# Substitutions in a minibinder against a thioredoxin family protein

The target is a thioredoxin family protein from Betaproteobacteria.

Target sequence: MNHAPQGDLAPVTVVCLCAEWCGVCRDYVQAFRQVQERIPHARMIWIDVEDEADLLHPLEVENFPTVLIAVDGRPRFFGPLRPQLETLERLIRAQMTAADPSPLSDRSVSELADRILAAKART

Starting binder sequence: QSVGILMREIVEELVDERIEELVRAGYSAEAVSALEMEVVEEALRRVREIAGDRLSERDRRKGPQRARLIFKHVLKEKLEEYRSQ

The predicted pose of the binder on its target:
């Protein structure tokens, strides 16, 4: 029985940015959903970059999958990942349990995180 | 079949036709940019030819950016495959 450490009380959001025409993305959606089962308190959001282009503008994502992780509404990770279940799971847990959690200072990433969290708040 | 998948297939074909030429040119940033422009223009033309009047306005507006993103992604994959041979 997995019980999250005290730091997991903060909201954790994990966003995957992908495109329908990318074959790797199709295989990765299953891994992404499996990670949701392993970390049920994380809010896992899948975004198709063409469906949500207005949300992402002016940021252009060229590598897929690209992942954004926010803890307590502040971005902790933004970048491409290898499309593997274990890679994502380890990364999320590292952000949740970091001894010295410094959020990213990039304003464009912070603004993107804010837009995504606001847009997806209503499920 | 979505327009995005159709465009991906076309871009793959176009890059396959040109990758040896690109490698011989040394795949400098300039050579890659020139190929991108040519592939994007041709992919847009072929998608219009195949889909015709059934392209939505959204697909027409998204076409150029979609083609550029697909080109960059496909080129990266093809260069990795070329090097590993």
């Amino acid at each position: 029985m997995n019980h999250a450490p005290q730091g997991d009380l903060a909201p954790v959001t994990v966003v995957c940015l992908c495109a329908e025409w990318c074959g790797v993305c199709r295989d990765y959606v299953q891994a992404f959903r499996q990670v949701q089962e392993r970390i049920p308190h994380a809010r896992m959001i899948w975004i198709d970059v063409e469906d949500e282009a207005d949300l992402l503008h002016p940021l252009e994502v060229e590598n897929f999958p690209t992942v954004l992780i926010a803890v307590d509404g502040r971005p902790r990770f933004f970048g491409p990942l290898r499309p593997q279940l274990e890679t994502l799971e380890r990364l999320i847990r590292a952000q949740m349990t970091a001894a010295d959690p410094s959020p990213l200072s990039d304003r464009s990433v912070s603004e993107l995180a804010d837009r995504i969290l606001a847009a997806k708040a209503r499920t | 079949q979505s327009v995005g998948i159709l465009m991906r297939e076309i871009v793959e074909e176009l890059v396959d036709e040109r990758i040896e030429e690109l490698v011989r040119a040394g795949y400098s940033a300039e050579a890659v940019s020139a190929l991108e422009m040519e592939v994007v223009e041709e992919a847009l033309r072929r998608v219009r030819e195949i889909a015709g009047d059934r392209l939505s306005e959204r697909d027409r507006r998204k076409g150029p950016q979609r083609a550029r993103l697909i080109f960059k992604h496909v080129l990266k994959e093809k260069l990795e495959e070329y090097r590993s041979q």

All structures here are computed, and effects on binding are inferred from how those models score, not from measurement.

## Ile5 to Glu and His73 to Glu

Replacing binder Ile5 and His73 with glutamate is predicted to diminish binding, so the starting sequence remains the working design. His73, in helix 3, packs against target Trp21, whereas Glu73 only grazes it. In helix 1, Glu5 brings a negative charge close to target Glu20. Lost ring packing and charge repulsion could both contribute.

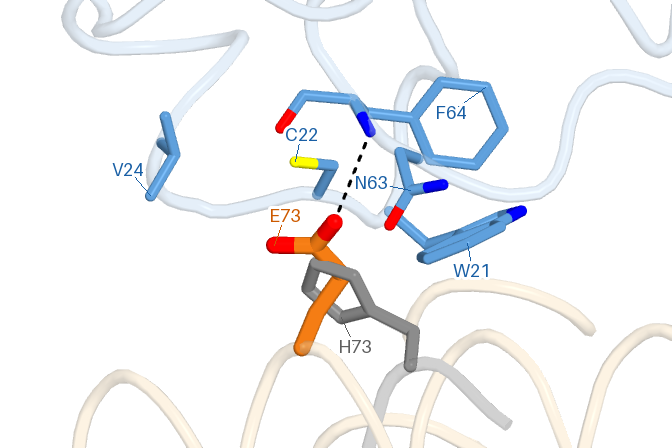
His73 to Glu near target Trp21, Cys22, Asn63 and Phe64, with the old side chain gray, the new one orange and target residues blue. The close-ups each come from a single predicted structure, whose polar contacts are dashed; the text follows the consensus of the predictions, so the two can differ.

## Gln65 to Leu

With Gln65 changed to Leu in helix 3, the modelled interface improves, and this variant becomes the working design. Both side chains merely skim the target near Glu60, so the benefit may be indirect. Binder His73 gains packing on target Phe64 and a hydrogen bond to the Glu62 backbone, and Lys72 gains a salt bridge to target Glu60. Binder Arg8 and Leu69 give up some contacts.

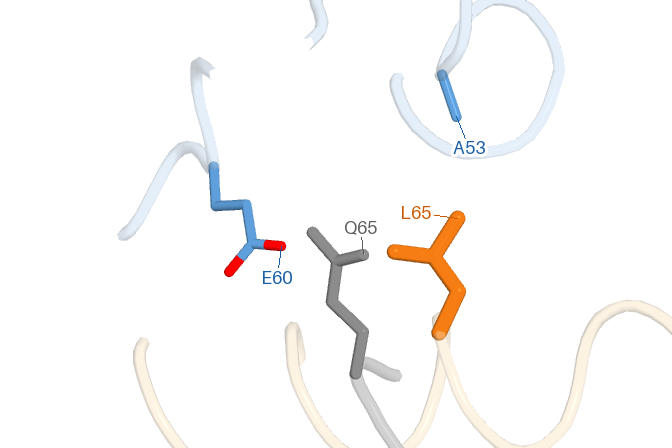
Gln65 to Leu beside target Ala53 and Glu60.

## Arg66 to Ser

Arg66 to Ser ranks far worse than the working design and is dropped. The long, positive arginine in helix 3 both packs against target Glu50 and forms a salt bridge with it. Serine offers only a hydrogen bond, probably a poor replacement at this acidic loop. Binder Ser2 and His73 also lose contacts.

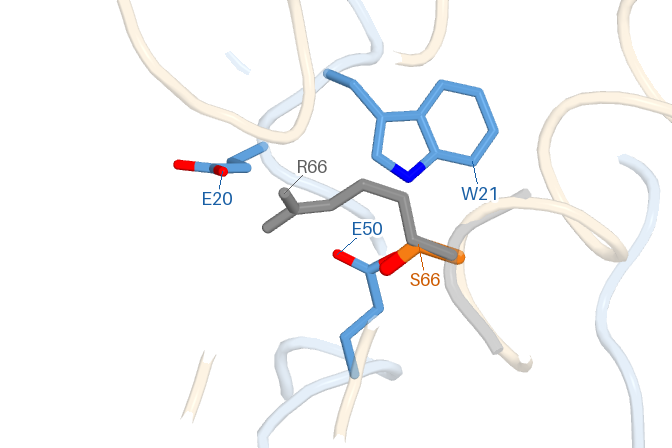
Arg66 to Ser with target Glu20, Trp21 and Glu50.

## Ile5 to Glu and His73 to Asp

Combining Ile5 to Glu with His73 to Asp comes out far behind in the prediction and is not kept. Here Glu5 finds a salt bridge with target Arg26. Asp73 still packs on target Trp21 but lacks the histidine's contacts with Phe64 and the Glu62 backbone, and binder Lys76 loses its salt bridge to Glu62. These losses appear to outweigh the new charge pair.

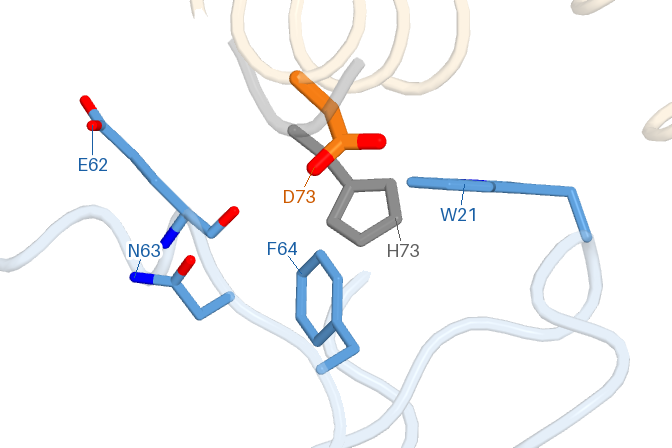
His73 to Asp among target Trp21, Glu62, Asn63 and Phe64.

## Gly4 to Asn and Ile70 to Leu

When Gly4 becomes Asn and Ile70 becomes Leu, the modelled interface deteriorates sharply, and neither is retained. Asn4 adds packing on target Trp21, and Leu70 packs there as isoleucine does. However, binder Ser2 loses its hydrogen bond to target Glu20, Arg8 its packing on Trp21, and His73 its packing on Phe64. Either substitution might disturb the fit around the tryptophan.

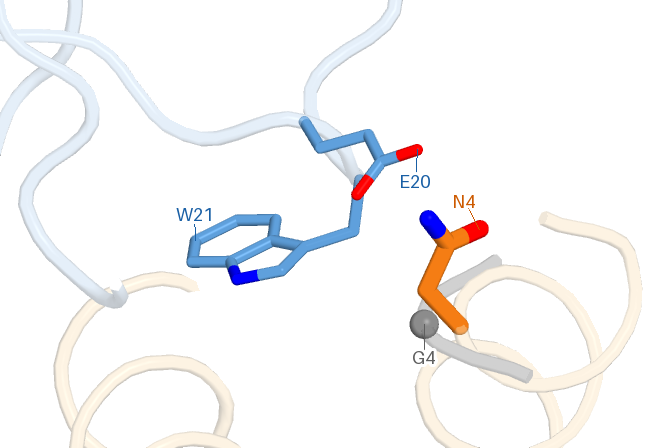
Gly4 to Asn next to target Glu20 and Trp21.

## Arg66 to Ala and His73 to Asp

Arg66 to Ala together with His73 to Asp ranks far worse and is discarded. The variant cannot be placed reliably on the target, so its contacts are unknown. It removes both the charge that pairs with target Glu50 and the ring that lies against Trp21 and Phe64, plausibly weakening both parts of the interface.

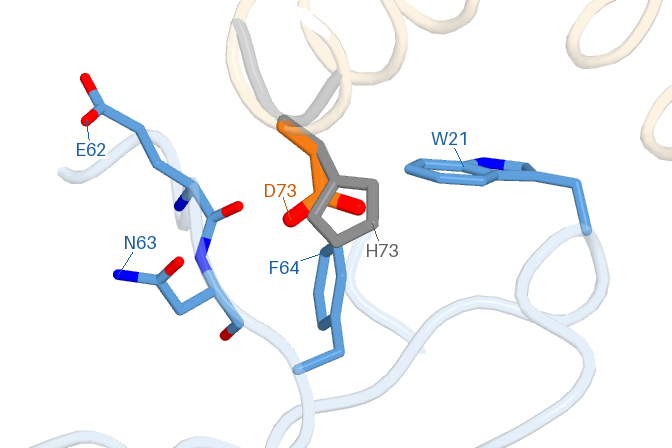
His73 to Asp, overlaid on the earlier design's pose, with target Trp21, Glu62, Asn63 and Phe64.

## Ile5 to Val and Leu69 to Gln

The pairing of Ile5 to Val and Leu69 to Gln is predicted to diminish binding, leaving the working design unchanged. Val5 stays as peripheral as isoleucine. Leu69 packs on target Glu60, while the polar Gln69 only brushes it and nearby residues, and binder His73 loses its packing on target Phe64. Position 69 is the likelier cause, though it is not changed alone.

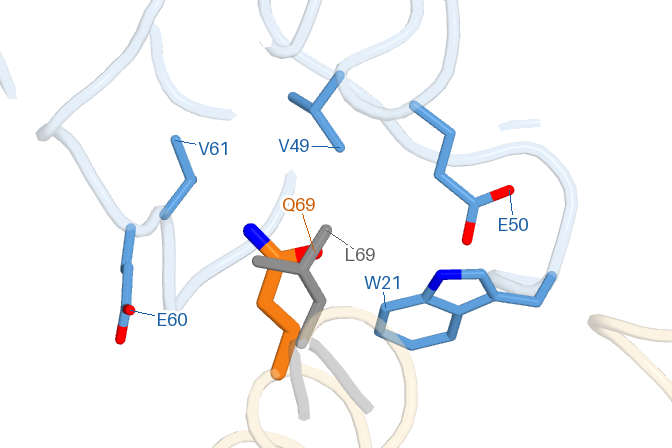
Leu69 to Gln near target Trp21, Val49, Glu50, Glu60 and Val61.

## Val3 to Ala and Ile5 to Thr

Val3 to Ala with Ile5 to Thr comes out ahead in the prediction, and both join the working design. Their own contacts do not explain this: position 3 has no lasting contact with the target, and position 5 still only skirts target Glu20, Trp21 and Arg26. In helix 3, binder Arg58 gains salt bridges to target Asp48 and Glu50, perhaps through a small shift in pose.

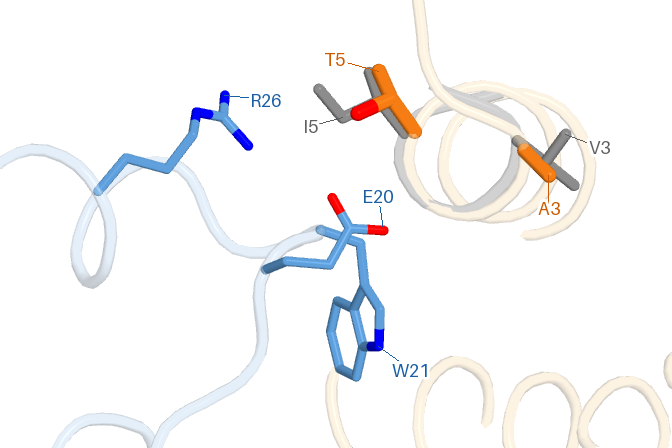
Ile5 to Thr and Val3 to Ala, with target Glu20, Trp21 and Arg26.

## Arg8 to Phe and Lys62 to Leu

Changing Arg8 to Phe and Lys62 to Leu is predicted to boost binding, and both are carried forward. In the preceding design Arg8 only grazes target Trp21, whereas Phe8 packs against it, a natural pairing of aromatic rings. Binder Leu69 also regains packing there. Leu62 trades the lysine's hydrogen bond to the target Glu50 backbone for packing on that residue. Added nonpolar contact at either position may offset the salt bridge that Arg58 loses to target Asp48.

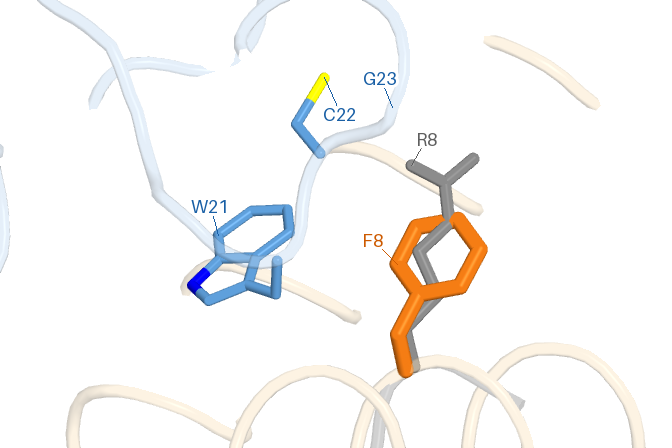
Arg8 to Phe beside target Trp21, Cys22 and Gly23.

## Ala43 to Ser

Ala43 to Ser leaves the prediction essentially unchanged and is not adopted. This helix 2 position makes no persistent contact with the target as either residue, so the added hydroxyl has no evident partner there.

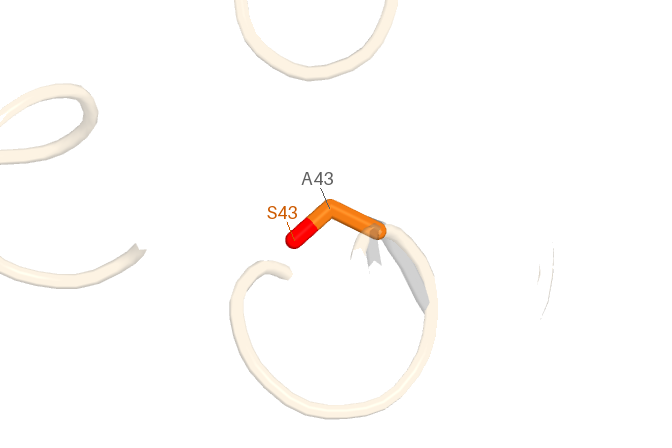
Ala43 to Ser, with no target residue close enough to draw.

## Glu36 to Met and Ser84 to Ala

A variant with Glu36 to Met and Ser84 to Ala ranks about level with the working design, which stays in place. Neither position, in helix 2 and at the end of helix 3 respectively, engages the target. Binder Arg66 loses packing on target Trp21 without an evident penalty.

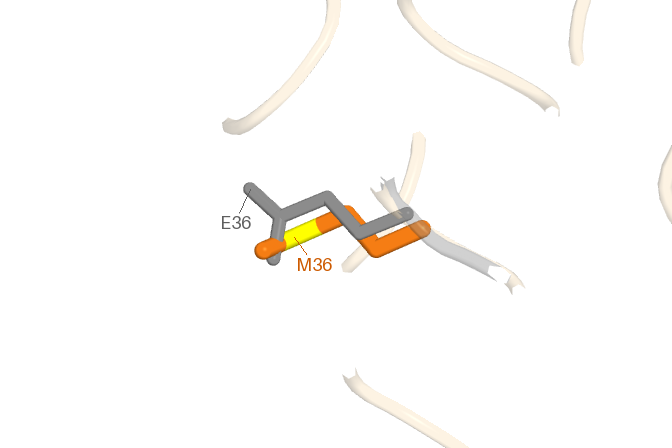
Glu36 to Met, with no target residue in drawing range.

## Ser2 to Tyr and Arg68 to His

The modelled interface deteriorates greatly with Ser2 to Tyr and Arg68 to His, and both are set aside. Ser2, in the N-terminal loop, hydrogen-bonds to target Glu20, and Arg68 forms a salt bridge with target Glu60. Neither replacement holds any contact, and binder Leu69 stops packing on Glu60. Tyrosine may be too bulky, and histidine too short and weakly charged, to reproduce these interactions.

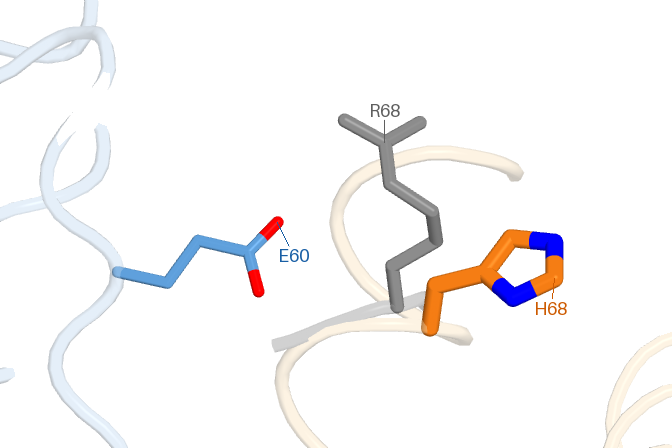
Arg68 to His with target Glu60.

## Phe8 to Lys and Arg58 to Tyr

Phe8 to Lys plus Arg58 to Tyr is predicted to diminish binding markedly and is not kept. In the working design Arg58 forms a salt bridge with target Asp51, which neutral tyrosine reduces to a hydrogen bond. Lys8 still packs on target Trp21, but binder Arg66 and Leu69 no longer do. Either the lost charge pair or the thinner cover on the tryptophan could be responsible.

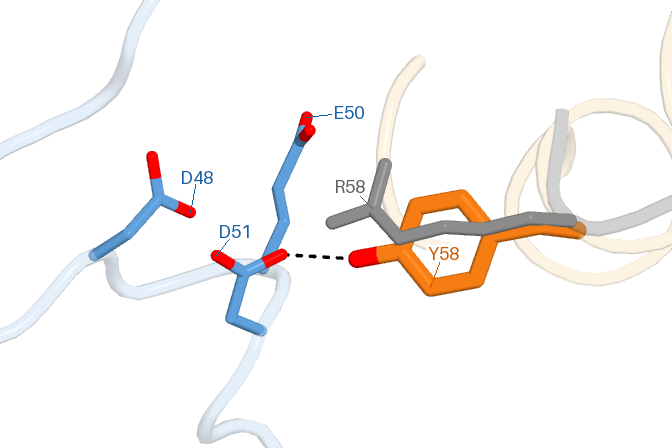
Arg58 to Tyr near target Asp48, Glu50 and Asp51.

## Leu69 to His

Leu69 to His falls behind in the prediction, so leucine stays. Leucine packs on target Trp21 and Glu60; histidine instead packs on Val49 and Glu50 and hydrogen-bonds to the latter. The interface rearranges, with binder Arg58 and Arg66 gaining salt bridges to target Glu20 while Ser2, His73 and Lys76 lose contacts. Taken with the glutamine variant, this suggests that a nonpolar side chain suits the site better.

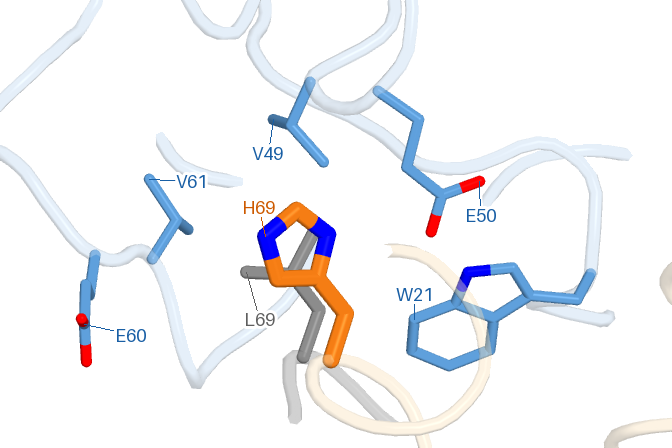
Leu69 to His among target Trp21, Val49, Glu50, Glu60 and Val61.

## Glu36 to Met and Gly63 to Ala

Glu36 to Met with Gly63 to Ala makes little difference to predicted binding, and the working design stands. Although binder position 63 lies among the contact residues of helix 3, neither it nor position 36 keeps contact with the target before or after substitution.

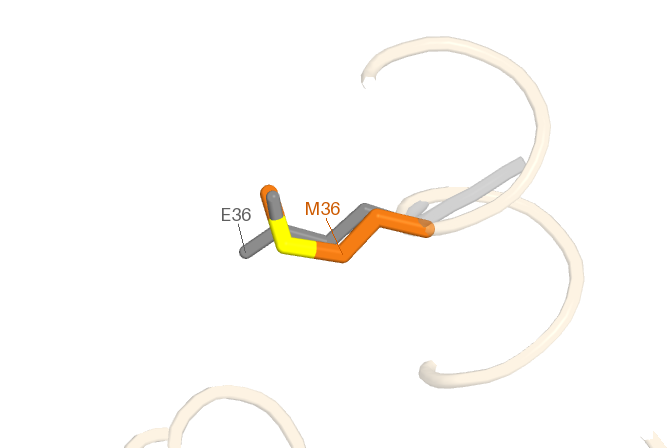
Glu36 to Met, too far from the target for any of its residues to appear.

## Phe8 to Tyr and Lys76 to Leu

With Phe8 to Tyr and Lys76 to Leu, the variant ranks worse and is dropped. Tyr8 preserves aromatic packing on target Trp21. Leu76 packs on target Glu62 and Asn63 but cannot form the lysine's salt bridge to Glu62, which makes it the more probable cause. Binder Arg68 and Leu69 also lose their contacts with target Glu60, and His73 its backbone hydrogen bond.

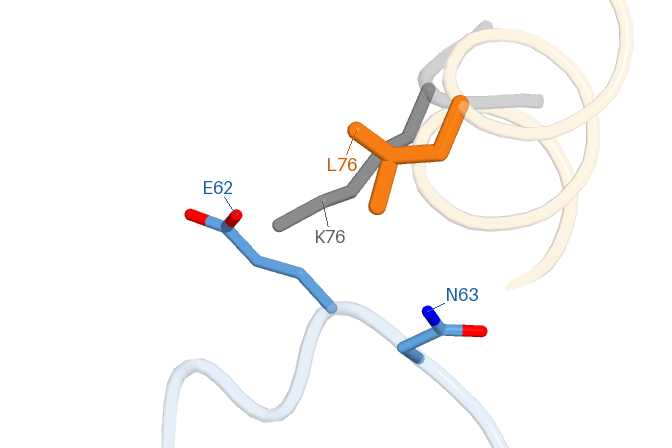
Lys76 to Leu beside target Glu62 and Asn63.

## Arg58 to Lys and His73 to Asn

Arg58 to Lys alongside His73 to Asn comes out well behind in the prediction, and neither is adopted. Lys58 preserves the salt bridge to target Asp51. Asn73 packs on target Trp21 but, like aspartate, misses Phe64 and the Glu62 backbone. Since asparagine is neutral, the histidine's ring may matter beyond simply avoiding negative charge, although a cost from Lys58 cannot be excluded.

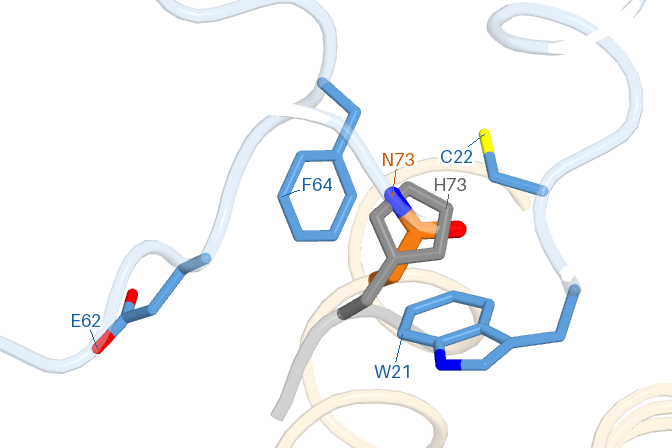
His73 to Asn with target Trp21, Cys22, Glu62 and Phe64.

## Arg58 to Tyr

On its own, Arg58 to Tyr ranks far worse, and arginine is retained. No dependable pose emerges for the variant. This substitution is therefore sufficient for a large predicted loss without Phe8 to Lys, probably because it removes the positive charge that pairs with target Asp51.

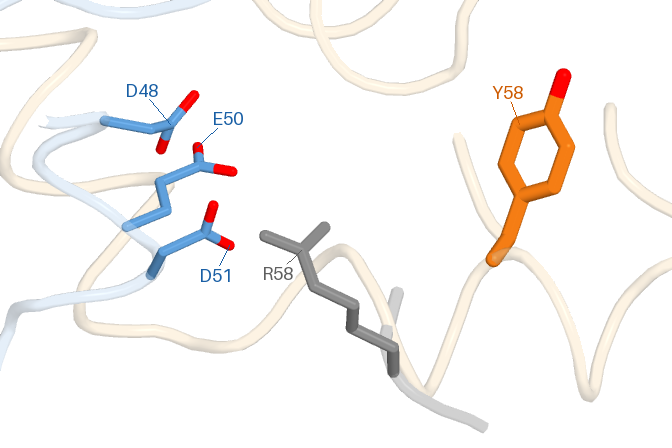
Arg58 to Tyr, overlaid on the earlier design's pose, with target Asp48, Glu50 and Asp51.

## The final design and what the target favors

The best design carries Val3 to Ala, Ile5 to Thr, Arg8 to Phe, Lys62 to Leu and Gln65 to Leu. It ranks far better than the starting binder, and its interface is predicted with confidence.

Final binder sequence: QSAGTLMFEIVEELVDERIEELVRAGYSAEAVSALEMEVVEEALRRVREIAGDRLSERDRRLGPLRARLIFKHVLKEKLEEYRSQ

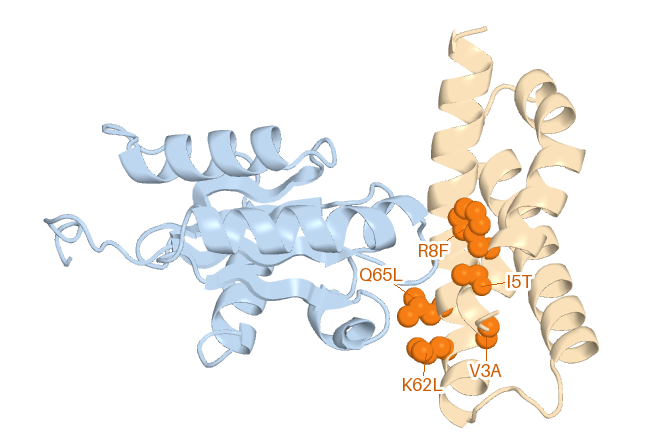
The final complex, with the target pale blue, the binder pale orange and side chains that differ from the start as orange spheres.

The predictions favor close packing around target Trp21, supplied by aromatic Phe8, aliphatic Leu69 and Ile70, and the ring of His73. That histidine also reaches target Phe64 and the Glu62 backbone. Every variant replacing it ranks worse, although each carries another substitution.

For the target's acidic residues, the models favor long, positive side chains along helix 3: Arg58 for Asp51, Arg66 for Glu50, Arg68 and Lys72 for Glu60, and Lys76 for Glu62. The evidence is clearest for Arg58 and Arg66, each of which is replaced alone. The favored design also keeps the small Ser2 hydrogen-bonded to target Glu20, with leucines at binder positions 62 and 65.

The predictions argue against neutralizing these charge pairs, placing polar residues at binder position 69, or exchanging His73 for an acid or amide. The changes tried at binder positions 36, 43, 63 and 84, which make no lasting contact with the target, have little computed effect.